The starting design was a helical minibinder of 63 residues directed at basic phospholipase A2 3 from Bungarus caeruleus, and it had no reliably predicted place on that enzyme. All the structures and binding outcomes here were computed, and none was measured.

Target sequence: NLQQFKNMIQCAGTRTWTAYINYGCYCGKGGSGTPVDKLDRCCYTHDHCYNQADSIPGCNPNIKTYSYTCTQPNITCTRTADACAKFLCDCDRTAAICFASAPYNINNIMISASNSCQ

Starting binder: GMTTKEVIQELVKYMRKDPSYQWKAELLQDALDKDGKVSPRFQKAAKIQLKFFKKKHKKKELQ

This is the structural model for those sequences.
């Protein structure tokens, strides 16, 4: 679920989760244009990962609780037969690791409405 | 109107009121301390964010 993702972000990296609200074209609420940097590409991939969850009945990324552990900075998704839980946990884990490794450029904050995202 | 530095200083004050924005607030403060190397595009973005935080703070005062 969304709270679990926020916790993963802070497990894998040093930035608080709000760093990824309104960043680039895809981090937070956004969905158009060419990703502007590596961090934005992480968000693009995560957005599309969530879109793939639409093919799993009742698999709502904001609400579905999965099982994982954090041994900082390592995230481990618990083995499960629940296809939705496995898929969403993998989406979130991959994104949290991606975010932690990506440079953060303050000039890319709040650009989603700009021509840069056309 | 406000200078780019003044806008960012004001934004940092509002962000520091919310613990979840602490990292972003310190990022912006560090940019100010390094002689505010920000593009004109960032000034526009900072003004938009400041307007958002002012509205958020206003709603909390009314609740």
């Amino acid at each position: 679920n969304l709270q679990q993702f926020k916790n993963m972000i802070q497990c894998a990296g040093t930035r608080t989760w709000t760093a990824y609200i309104n960043y680039g074209c895809y981090c937070g609420k956004g969905g158009s244009g060419t990703p502007v940097d590596k961090l934005d590409r992480c968000c693009y991939t995560h957005d599309h990962c969530y879109n793939q969850a639409d093919s799993i009945p009742g698999c709502n990324p904001n609400i579905k609780t999965y099982s994982y552990t954090c041994t900082q900075p390592n995230i481990t998704c618990t083995r499960t037969a629940d296809a939705c839980a496995k898929f969403l946990c993998d989406c979130d884990r991959t994104a949290a690791i991606c975010f932690a490794s990506a440079p953060y450029n303050i000039n890319n904050i709040m650009i989603s409405a700009s021509n840069s995202c056309q | 109107g406000m200078t780019t530095k003044e806008v960012i200083q004001e934004l940092v004050k509002y962000m520091r009121k919310d613990p979840s924005y602490q990292w972003k607030a310190e990022l912006l403060q560090d940019a100010l301390d390094k002689d505010g190397k920000v593009s004109p595009r960032f000034q526009k973005a900072a003004k938009i964010q400041l307007k958002f935080f002012k509205k958020k703070h206003k709603k909390k005062e009314l609740q």

Each mutant was built on the best design so far, the reference, and compared with it. Mutations were always in the binder.

W23K ranked lower than the start. It replaced a large aromatic side chain in helix 2 with a flexible cation, but neither design docked convincingly, so contacts could not explain the difference.

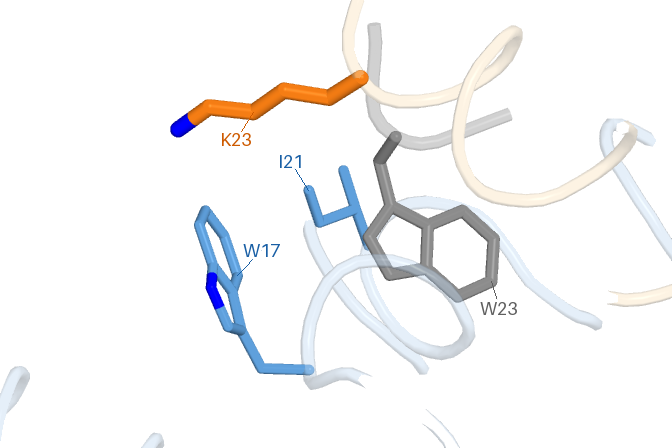
W23K near target W17 and I21, with the old binder laid onto the new pose, the old side chain gray, the new one orange and target residues blue. Only one of the repeated predictions is pictured each time, with dashes for its possible hydrogen bonds; the text follows the consensus of the predictions, so the two can differ.

S20Q, W23E and V38Q together came out behind in the prediction. Two loop positions became glutamine and the helix 2 tryptophan became an acid. The binder's placement stayed uncertain, leaving no contacts to interpret.

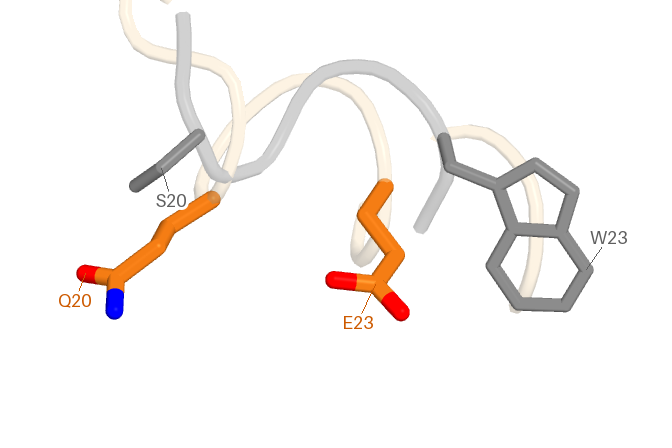
W23E and S20Q, with the old binder laid onto the new pose and no target residue near enough to draw.

For S20Q, L27I and Q49V, the predicted effect was negative. Isoleucine in helix 2 and valine in helix 3 were both β-branched, which helices generally disfavor, but with no dependable pose that explanation was only a guess.

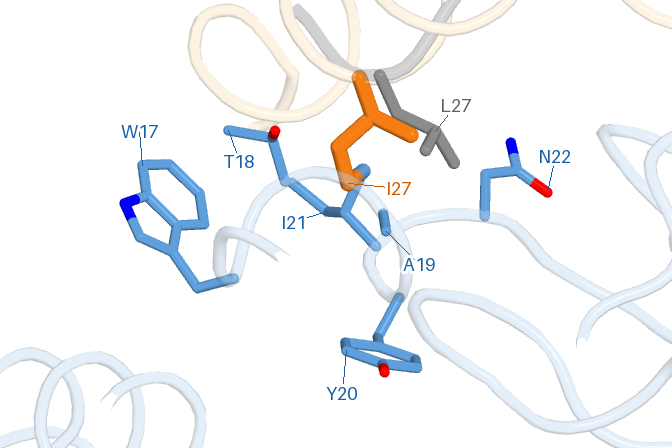
L27I beside target residues W17 through N22, with the old binder superposed on the new pose.

S20F with W23E was predicted to boost binding greatly and became the reference. The binder now had a defined site. Its loop residue F20 lay against target W17 and I21, while E23 met target R15 and T16 and hydrogen-bonded to the side chain and backbone of T16. A phenyl ring plausibly suited the hydrophobic patch better than serine had, though this mutant alone could not apportion the credit.

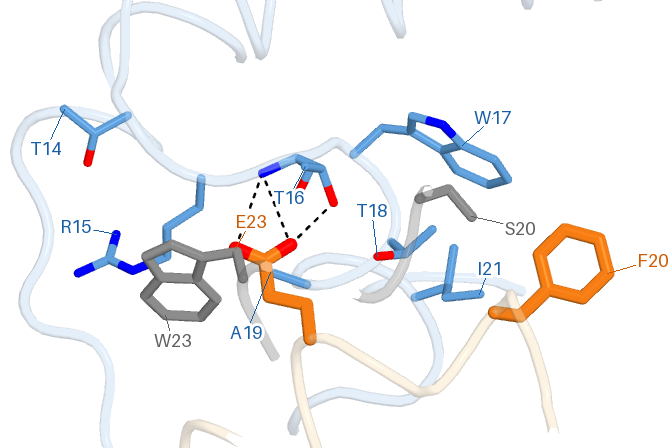
W23E and S20F with target residues including R15, T16, W17 and I21.

F20L with A45E ranked lower. Leucine kept the contacts with target W17 and I21. In helix 3, alanine had rested on target I111, whereas glutamate only grazed M110 and S114. Elsewhere, binder K37 and R41 gained hydrogen bonds to target N107, but binder F42 lost its packing there. Either the smaller hydrophobe or the new charge could have been responsible.

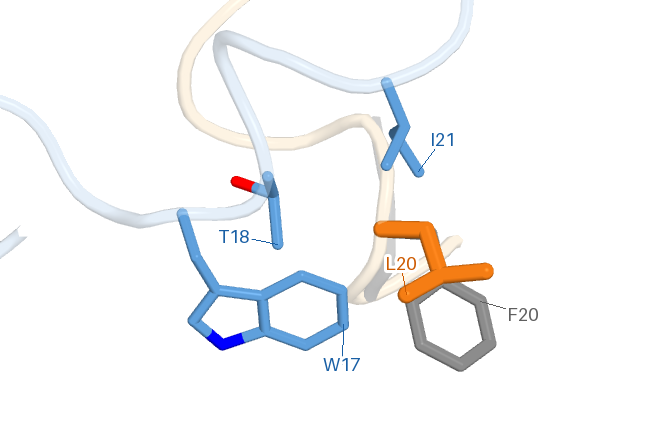
F20L beside target W17, T18 and I21.

L11V with L28R was predicted to diminish binding sharply. The leucines, in helices 1 and 2, had only brushed target M110 and I106 respectively, yet the mutant lost its defined pose. Such light contacts hardly explained that; perhaps one or both leucines supported the binder's own fold.

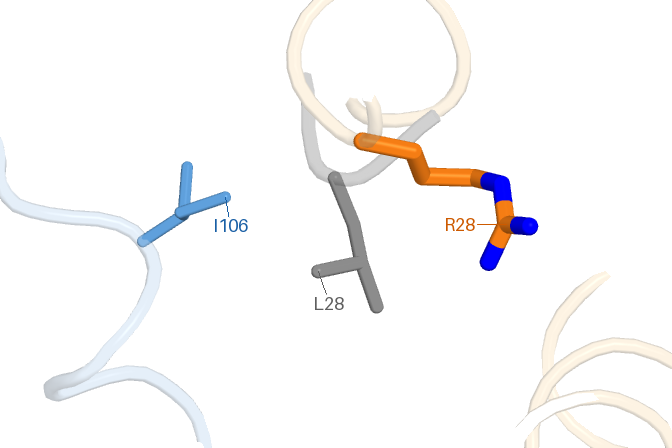
L28R beside target I106.

E23W came out far ahead in the prediction and was carried forward. The restored tryptophan gave up the hydrogen bonds to target T16 but covered R15, T16, A19 and Y104. Binder Y21 also gained contact with target N22, and binder L27 with target I106. Broad packing by the indole seemed worth more than the glutamate's polar bonds. This reference differed from the start only by S20F, which isolated the value of that mutation.

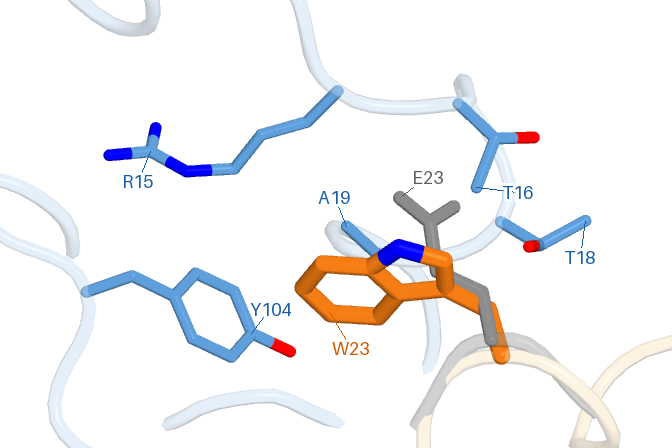
E23W among target R15, T16, T18, A19 and Y104.

F20L, G36Y and A45E together ranked higher, and all three passed into the reference. Binder L20 kept target W17 but let go of I21. Where the loop glycine had made no steady contact, Y36 leaned on target I106 and hydrogen-bonded to N107. Binder E45 lay against target I111 and S114, and binder R41 gained a hydrogen bond to target S116. Tyrosine, with a ring and a hydroxyl for this mixed surface, was a tempting explanation, since the other two mutations had ranked lower as a pair. That pair had been tested alongside E23, however, so the comparison did not isolate G36Y.

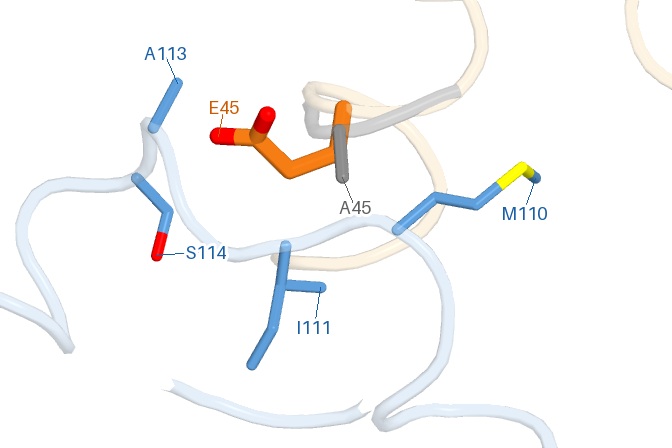
A45E with target M110, I111, A113 and S114.

The predicted effect of K24I with Y36K was negative. In helix 2, K24 had hydrogen-bonded to the backbone of target T18 and I21; isoleucine kept only the packing against target I109. Lysine at binder position 36 made no lasting contact, forfeiting the tyrosine's hold on target I106 and N107. Either loss could have contributed.

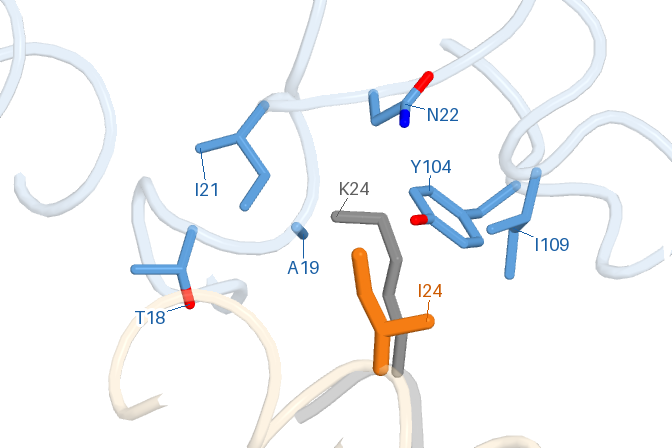
K24I with target residues including T18, I21 and I109.

W23E, K24I and E45A together came out behind in the prediction. Binder E23 hydrogen-bonded to target T16 and T18 but lacked the tryptophan's contacts with R15 and Y104. Binder I24 again lacked the backbone bonds, and A45 touched target I111 without reaching S114. Losing the indole was a likely cost, though the mutations could not be separated here.

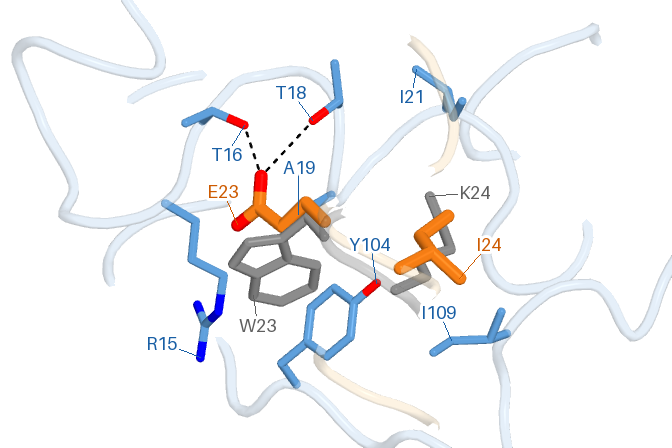
W23E and K24I with target residues including R15, T16, T18, Y104 and I109.

S39L ranked far lower. This loop serine had nestled against target N107 and hydrogen-bonded to it through its own backbone; with leucine, the binder could no longer be placed reliably. Leucine offered the same backbone groups, so its bulk or its effect on the loop's shape was the more likely trouble.

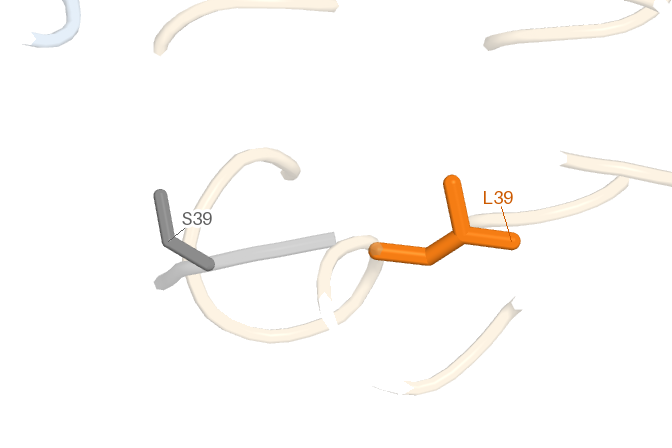
S39L, with the old binder laid onto the new pose and no target residue close enough to show.

R41E was predicted to diminish binding greatly. From helix 3, the arginine had hydrogen-bonded to target N108 and S116, and the mutant had no well-defined pose. Glutamate, shorter, oppositely charged and unable to donate those bonds, presumably could not stand in for it.

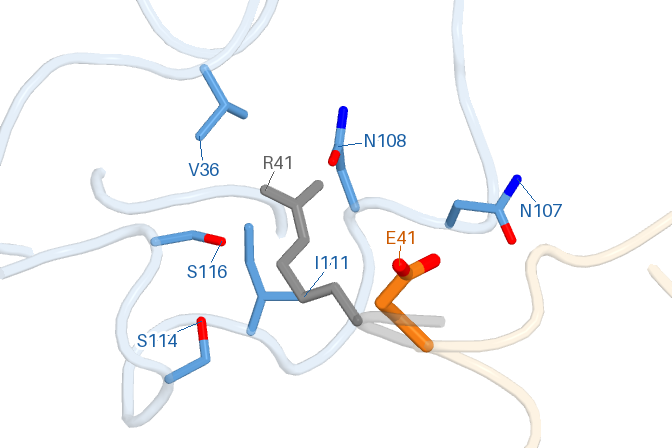
R41E with target residues including N107, N108 and S116.

W23E on its own came out far behind in the prediction. Glutamate recovered its hydrogen bonds to target T16 but lost A19 and Y104, while binder L27 slipped off target I106 and binder R41 lost its bond to target S116. This mirrored E23W and again suggested that coverage mattered most here. The contacts did not explain why the penalty had been milder alongside K24I and E45A.

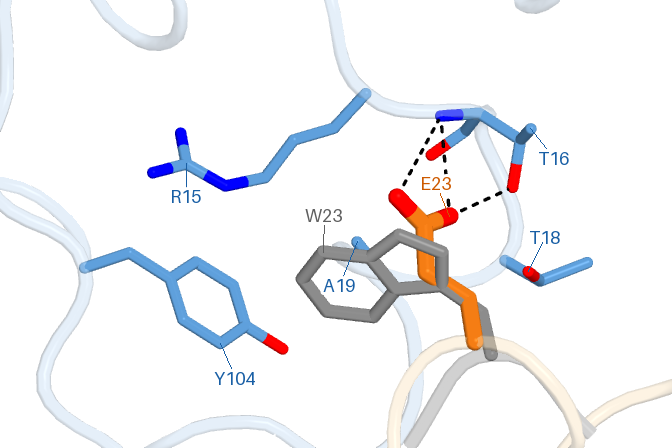
W23E among target R15, T16, T18, A19 and Y104.

For W23I, the predicted effect was strongly negative. Isoleucine merely skimmed target T16, T18 and A19 and reached neither R15 nor Y104. Hydrophobicity alone was apparently insufficient without the tryptophan's broad, flat ring.

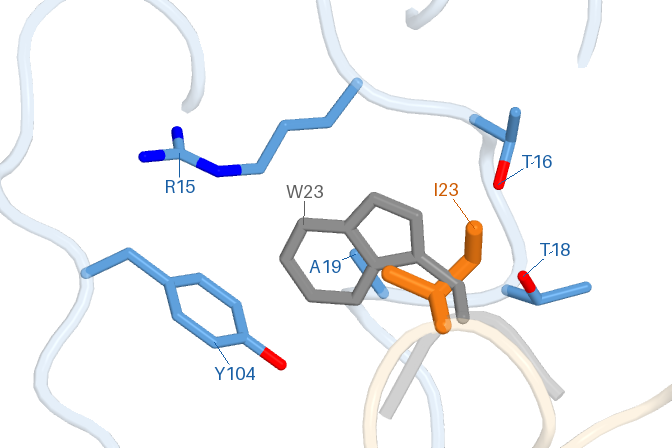
W23I among target R15, T16, T18, A19 and Y104.

K24I with K47P ranked about level with the reference, which was retained. Isoleucine lost the backbone bonds to target T18 and I21 and made only glancing contacts, while binder Y21 picked up target I21 and binder R41 target I111. Position 47 in helix 3 had no steady target contact as either lysine or proline. Unless the mutations offset each other, the bonds made by K24 seemed dispensable.

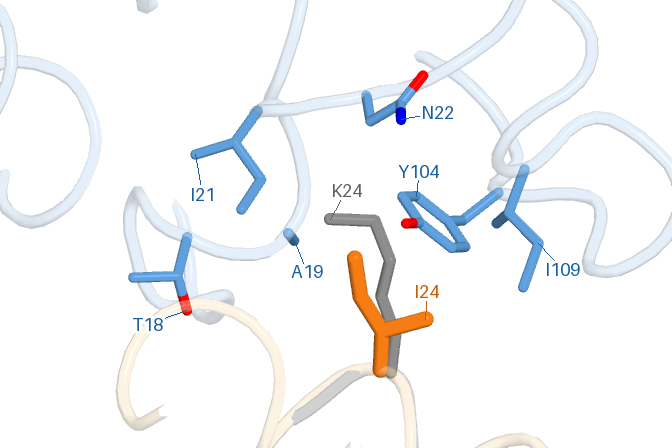
K24I with target T18, A19, I21, N22, Y104 and I109.

K24W left predicted binding essentially unchanged and was not kept. In place of the lysine's backbone bonds, tryptophan spread over target I21, N22, I109 and M110 and hydrogen-bonded to Y104. Meanwhile, binder Y21 lost its bond to target N22 and its contact with M110, and binder L28 lost target I109. The larger ring may have gained only as much as its neighbors gave up.

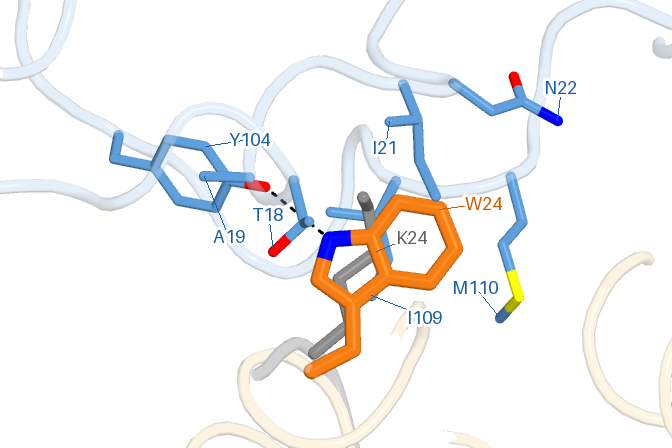
K24W with target residues including I21, N22, Y104, I109 and M110.

The best design overall was the F20L, G36Y and A45E mutant, which differed from the start by S20L, G36Y and A45E. It ranked far higher than the start and had a confidently predicted interface.

Final binder: GMTTKEVIQELVKYMRKDPLYQWKAELLQDALDKDYKVSPRFQKEAKIQLKFFKKKHKKKELQ

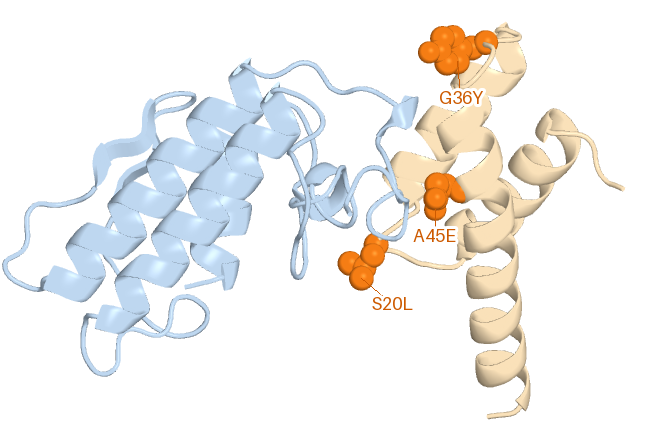
The whole final complex, with the target pale blue, the binder pale orange and the side chains that differ from the start as orange spheres.

The predictions favored a binder with a hydrophobic side chain at position 20, phenylalanine or leucine, against target W17, and a tryptophan at 23 spanning target R15, T16, A19 and Y104. They also favored a small serine at 39 beside target N107 and an arginine at 41 donating hydrogen bonds to target N108 and S116. Between these anchors, binder M15, Y21, L27, L28, F42 and Q49 covered the hydrophobic surface formed by target I106, I109 and M110, although none was tested alone. Binder Y36 and E45 extended the interface in the best design, without separate proof of their worth, and position 24 appeared tolerant.

The things to avoid, by these predictions, were serine at binder position 20, a charged or smaller aliphatic residue at 23, leucine's bulk at 39, an acid at 41, and the pairing of L11V with L28R.